Scientist: The target is a lipoprotein from Hymenobacter, possibly a single domain of it: MEPEPAPADTQAAFEADFSLQHQQQAFLPGMTQPELTVRLEELKYTFCPEGLMCFVGPSAWPELNVTDAQGRTQRVVFTPFNAQRVPSTAWLDTTSVRANNRRYVFTYQRWQIVKPLGRGVYPGKSDFTLWFRINRIGK

The starting nanobody, numbered sequentially along its chain, is: QVQLQESGGGLVQPGGSLRLSCAASGDISNARTLGWYRQSPGKQRELVATILYPGFPAHVYSVKGRFTISRENAKNAWYLQMNSLKPEDTGVYYCHAKDWDERDSWGQGTQVTVSS

Colleague: Every structure and outcome here is a computed prediction, and no binding has been measured.

Scientist: What does mutating the binder's arginine 32 to tryptophan do?

Colleague: It gives a large predicted loss. In CDR1, Arg32 hydrogen-bonds to the target's Tyr45 and Pro123 backbone and rests against Tyr122. The mutant has no reliable placement, perhaps because a rigid, bulky ring cannot follow arginine's path.

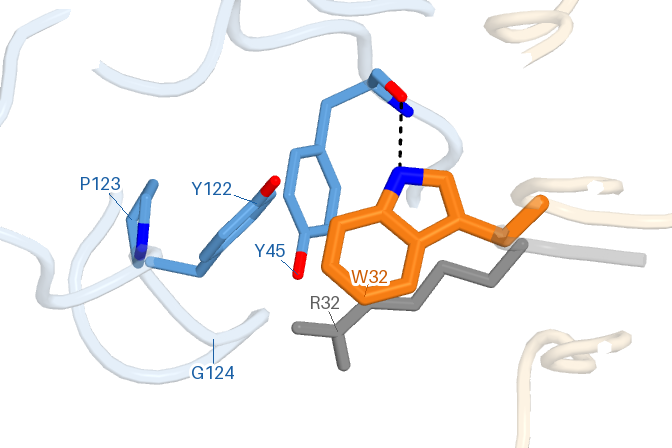
Arginine 32 to tryptophan near target Tyr45, Tyr122 and Pro123, with the old side chain gray, the new one orange and target residues blue. Here and below, any dashes link polar atoms that lie close in one sampled model; the discussion ignores those that don't recur across predictions.

Scientist: And tyrosine 53 to leucine with phenylalanine 56 to tyrosine?

Colleague: That scores far below the starting design, with no dependable docking. Both are in CDR2: Tyr53 lies against the target's Lys44 and Trp61 and makes a backbone hydrogen bond to Thr46, while Phe56 meets target Val56. Either mutation could be responsible.

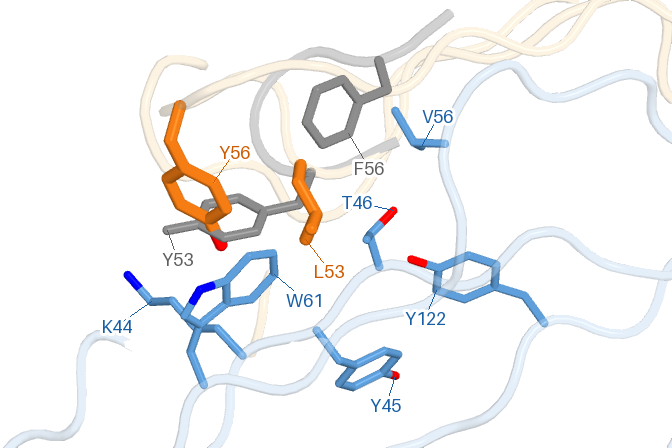
Tyrosine 53 to leucine and phenylalanine 56 to tyrosine, overlaid on the earlier pose near target Lys44, Thr46, Val56 and Trp61.

Scientist: How about alanine 58 to methionine?

Colleague: The calculation strongly disfavors it. Ala58, also in CDR2, nestles against the target's Leu52 and Cys54. The mutant's pose is uncertain, and I suspect methionine needs more room than there is.

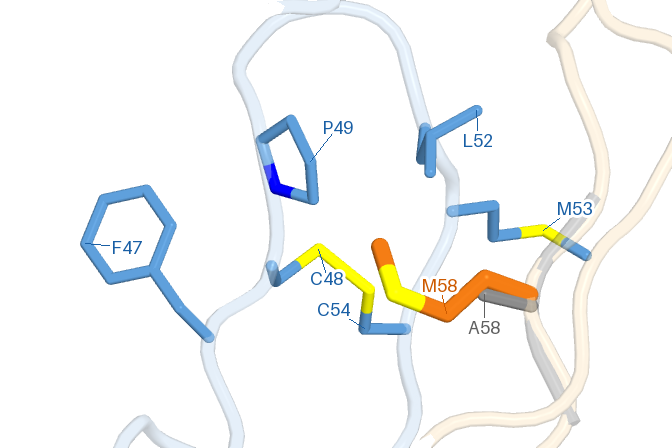
Alanine 58 to methionine, overlaid on the earlier pose near target Leu52 and Cys54.

Scientist: Asparagine 30 to tyrosine, together with proline 57 to valine?

Colleague: They are predicted to be very deleterious. Asn30 in CDR1 hydrogen-bonds to target Lys44, whereas Pro57 has no persistent contact, though it may shape CDR2. With no convincing complex, I cannot separate the two effects.

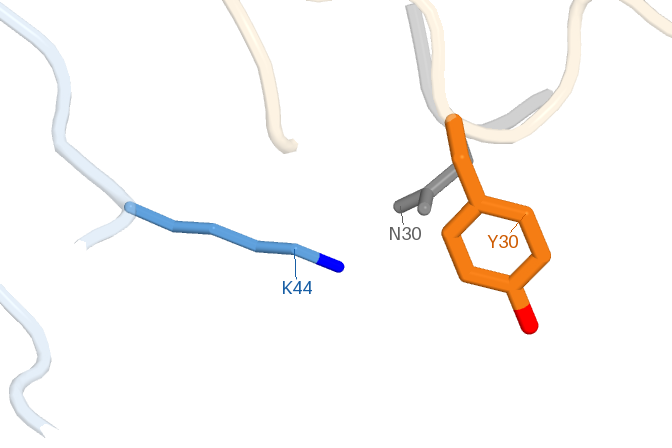
Asparagine 30 to tyrosine, overlaid on the earlier pose beside target Lys44.

Scientist: What about arginine 32 to valine with leucine 52 to glutamine?

Colleague: The predicted loss is large, and the placement unreliable. Both original side chains lean on target Tyr122. Valine's side chain cannot hydrogen-bond, and glutamine brings polarity to a hydrophobic CDR2 contact, so either might hurt.

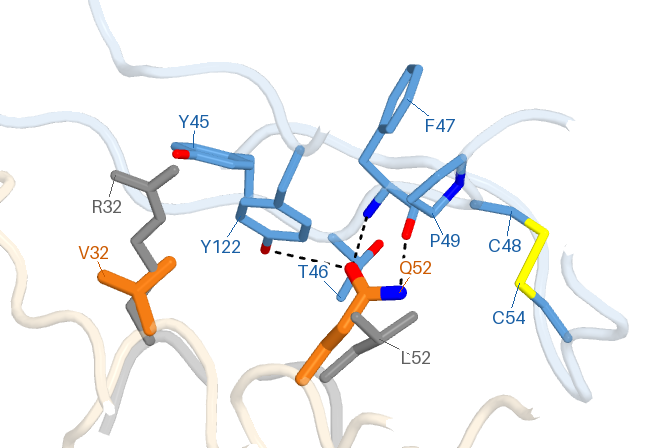
Arginine 32 to valine and leucine 52 to glutamine, near target Tyr45, Pro49 and Tyr122.

Scientist: Suppose only tyrosine 53 changes, to arginine.

Colleague: That mutant scores far below the start and finds no settled pose. Arginine probably replaces the ring's contact with target Trp61 poorly, and it would bring positive charge close to Lys44.

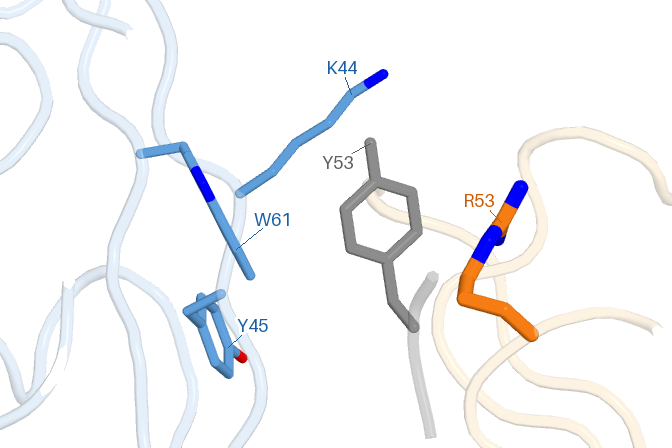
Tyrosine 53 to arginine, overlaid on the earlier pose near target Lys44 and Trp61.

Scientist: And asparagine 30 to lysine plus proline 54 to glutamate?

Colleague: The pair is heavily disfavored, with no trustworthy docking. Lysine may repel target Lys44, Asn30's partner. Pro54 only grazes target Trp61, but replacing it could loosen CDR2.

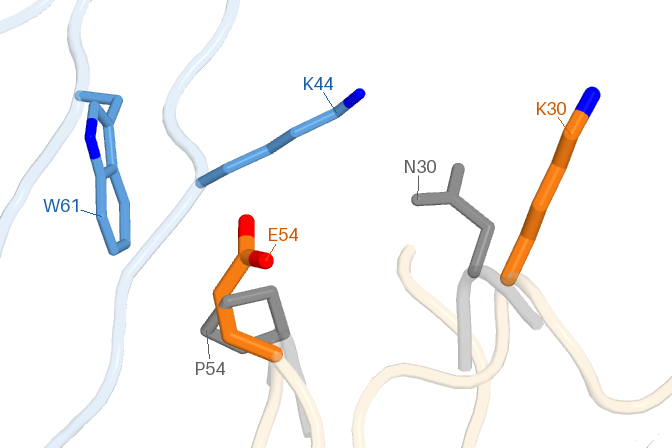
Asparagine 30 to lysine and proline 54 to glutamate, near target Lys44 and Trp61.

Scientist: What happens with histidine 59 to tyrosine?

Colleague: It is a predicted gain and becomes the current lead. This CDR2 position keeps its backbone-to-backbone hydrogen bond with target Met53, and the tyrosine adds packing against Met53 and Phe55. That hydrophobic contact apparently outweighs the one lost between framework Val60 and target Leu52.

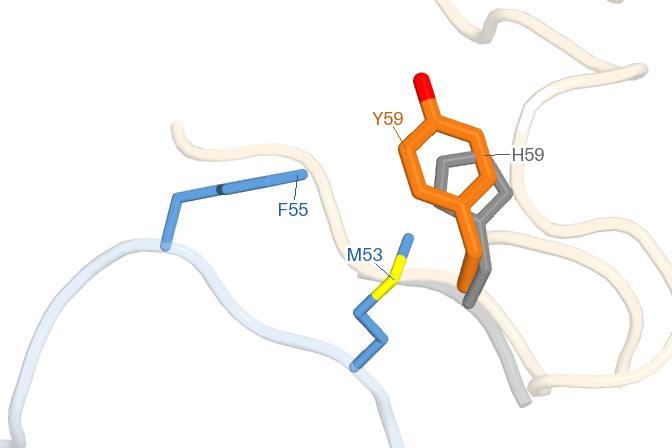
Histidine 59 to tyrosine, beside target Met53 and Phe55.

Scientist: On that lead, proline 57 to phenylalanine?

Colleague: It scores below the current lead. Like proline, the ring only brushes the target's Met53, Cys54 and Phe55, while the binder's Tyr59 stops packing against Met53. Proline may help by holding the loop in shape.

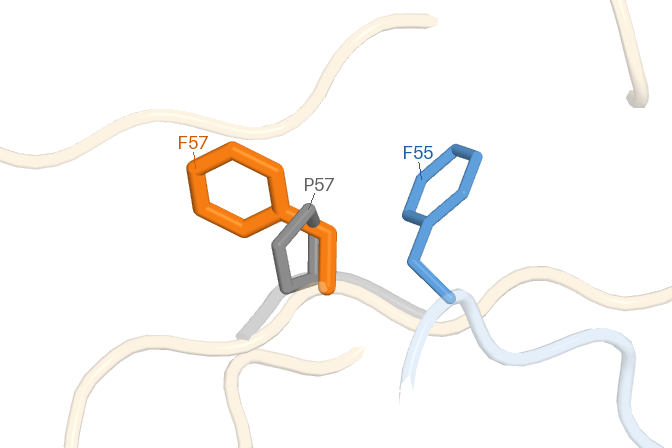
Proline 57 to phenylalanine, near target Phe55.

Scientist: Arginine 32 to glycine, with tyrosine 59 to histidine?

Colleague: The combination is predicted to be deleterious. Glycine loses the hydrogen bond to target Tyr45 and scarcely reaches Tyr122, while histidine gives up the packing on Met53 and Phe55. The binder's Val60 regains target Leu52, and its Glu102 hydrogen-bonds to the Lys125 backbone, but these seem insufficient.

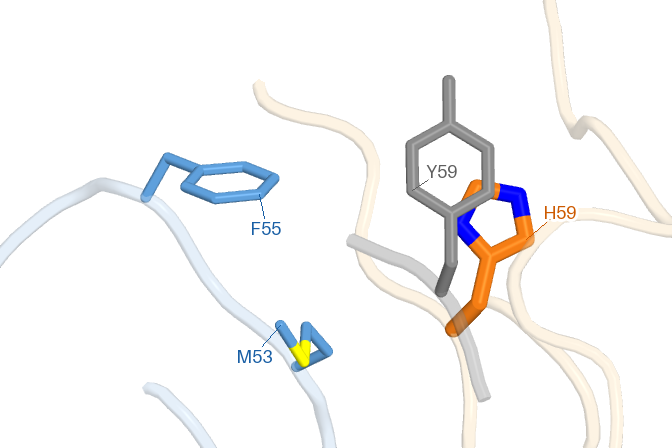
Tyrosine 59 to histidine, beside target Met53 and Phe55.

Scientist: What does alanine 58 to histidine give?

Colleague: A large predicted loss, with no credible pose. As with methionine, the likely trouble is a bigger side chain crowding the target's Leu52 and Cys54.

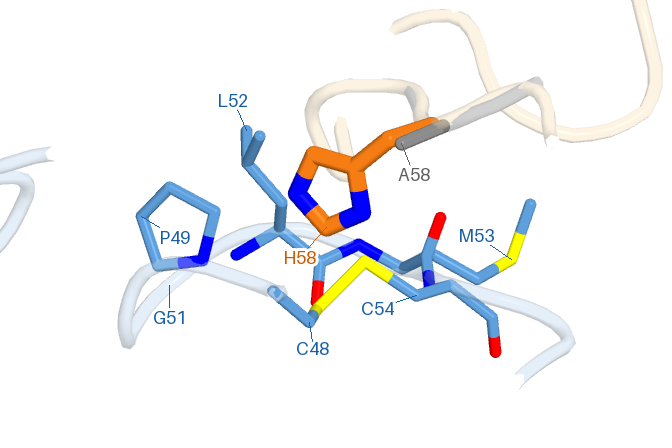
Alanine 58 to histidine, overlaid on the earlier pose near target Leu52 and Cys54.

Scientist: And asparagine 30 to glutamine?

Colleague: It is predicted to be neutral, so the current lead keeps Asn30. The longer amide makes the same hydrogen bond to target Lys44 and adds no new contact.

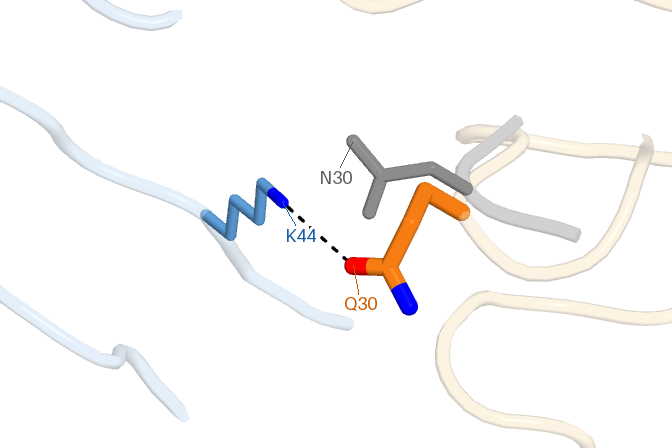
Asparagine 30 to glutamine, beside target Lys44.

Scientist: How does the binder's leucine 52 to phenylalanine fare?

Colleague: The calculation favors it, and this mutant takes over as the current lead. In the preceding lead, leucine only skims the target's Thr46, Phe47, Cys48, Cys54 and Tyr122. Phenylalanine sits against the target's Pro49, Leu52 and Tyr122, plausibly filling a hydrophobic space that leucine leaves partly empty.

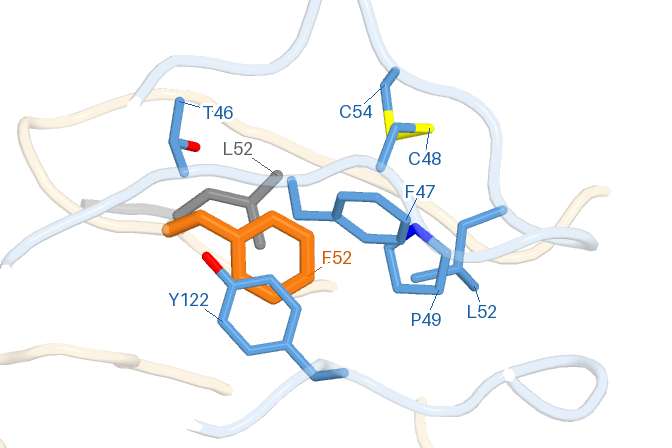
Binder leucine 52 to phenylalanine, near target Pro49, Leu52 and Tyr122.

Scientist: Tryptophan 100 to glutamate?

Colleague: It scores far below the current lead and cannot be placed reliably. Trp100 in CDR3 spreads across the target's Lys44, Tyr45 and Lys125. Glutamate might seem to suit two lysines, but the broad ring surface probably matters more than complementary charge.

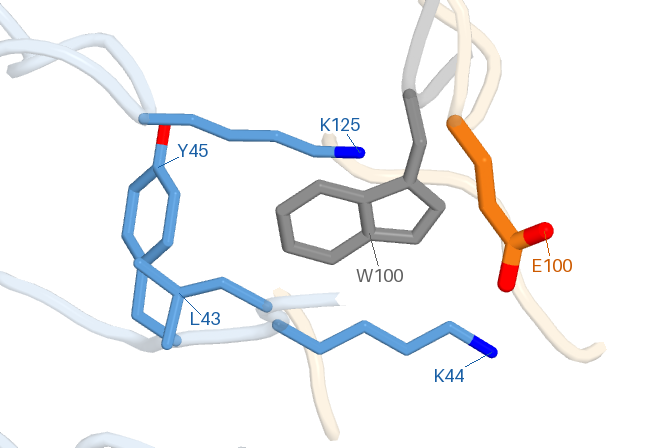
Tryptophan 100 to glutamate, overlaid on the earlier pose near target Lys44, Tyr45 and Lys125.

Scientist: What about asparagine 30 to aspartate and phenylalanine 56 to valine?

Colleague: Together they give a predicted loss. Aspartate turns the hydrogen bond with target Lys44 into a salt bridge. Valine keeps phenylalanine's contact with target Val56 but loses the one with Thr46, and the binder's Tyr59 comes off Met53. Reduced packing may be the cost, though neither mutation appears alone.

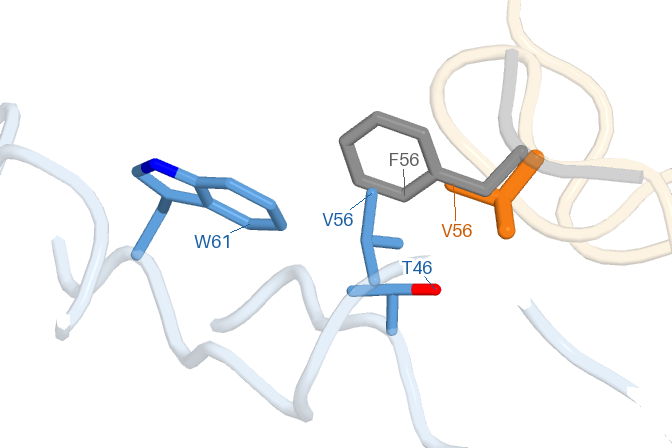
Phenylalanine 56 to valine, near target Thr46, Val56 and Trp61.

Scientist: And proline 57 to valine with tyrosine 59 to tryptophan?

Colleague: That is strongly disfavored, and the docking is uncertain. Tryptophan may be too large where tyrosine meets target Met53 and Phe55, or losing the proline may reshape CDR2.

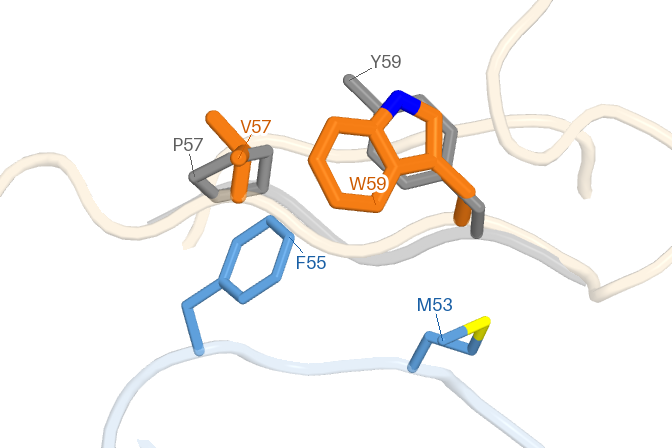
Proline 57 to valine and tyrosine 59 to tryptophan, near target Met53 and Phe55.

Scientist: Arginine 32 to glutamine, along with phenylalanine 56 to histidine?

Colleague: This is predicted to be beneficial, and both mutations enter the current lead. In the preceding lead, Arg32 only rests on target Tyr122; glutamine keeps that contact and restores the hydrogen bond to Tyr45. Histidine preserves the packing on target Thr46 and Val56. The regained bond could explain the gain, but the mutations share the credit.

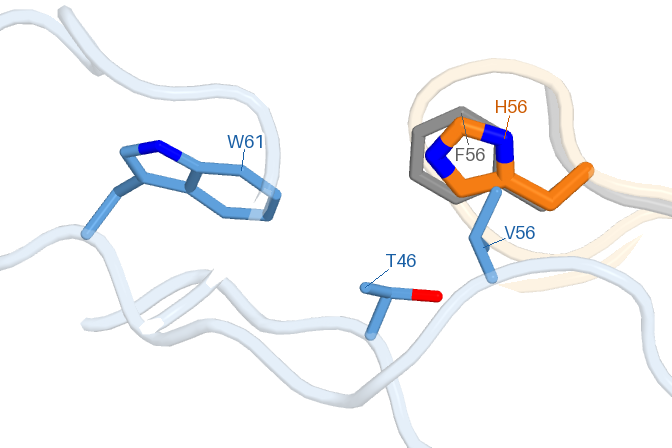
Phenylalanine 56 to histidine, near target Thr46, Val56 and Trp61.

Scientist: What does tyrosine 53 to asparagine do?

Colleague: It scores far below the current lead, without a dependable pose. A small amide presumably cannot cover target Lys44 and Trp61 as the aromatic ring does, a reading that also fits the arginine and leucine mutants.

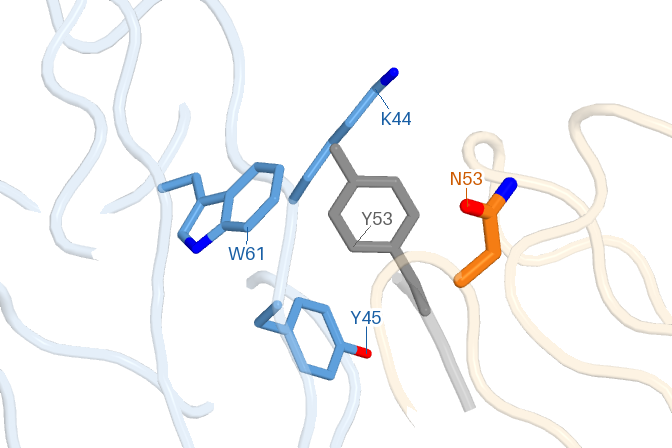
Tyrosine 53 to asparagine, near target Lys44 and Trp61.

Scientist: Which design is best overall?

Colleague: The one carrying Gln32, Phe52, His56 and Tyr59. It scores far above the start, with a confidently predicted interface, and its sequence is: QVQLQESGGGLVQPGGSLRLSCAASGDISNAQTLGWYRQSPGKQRELVATIFYPGHPAYVYSVKGRFTISRENAKNAWYLQMNSLKPEDTGVYYCHAKDWDERDSWGQGTQVTVSS

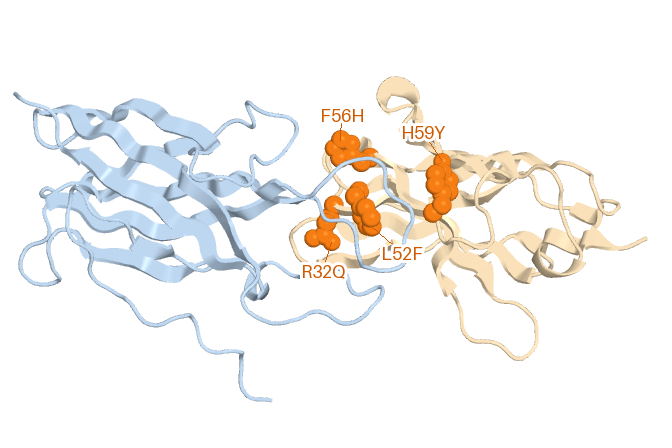
The final complex, with the target pale blue, the binder pale orange and side chains that differ from the start as orange spheres.

Scientist: So what does this target want from a binder?

Colleague: The predictions favor an interface rich in aromatic rings, largely from CDR2. On the binder, that means Phe52 against the target's Pro49, Leu52 and Tyr122; Tyr53 against Lys44 and Trp61; Tyr59 against Met53 and Phe55; and CDR3's Trp100 across Lys44, Tyr45 and Lys125. Backbone hydrogen bonds to target Thr46 and Met53 accompany this packing.

Amides suit CDR1: asparagine or glutamine at 30 for target Lys44, and glutamine at 32 for Tyr45, the latter favored alongside histidine at 56, where a ring reaches target Thr46 and Val56. The calculations argue against enlarging the binder's Ala58, putting tryptophan at 32, replacing Pro57, or trading the rings at 53 and 100 for polar or charged side chains.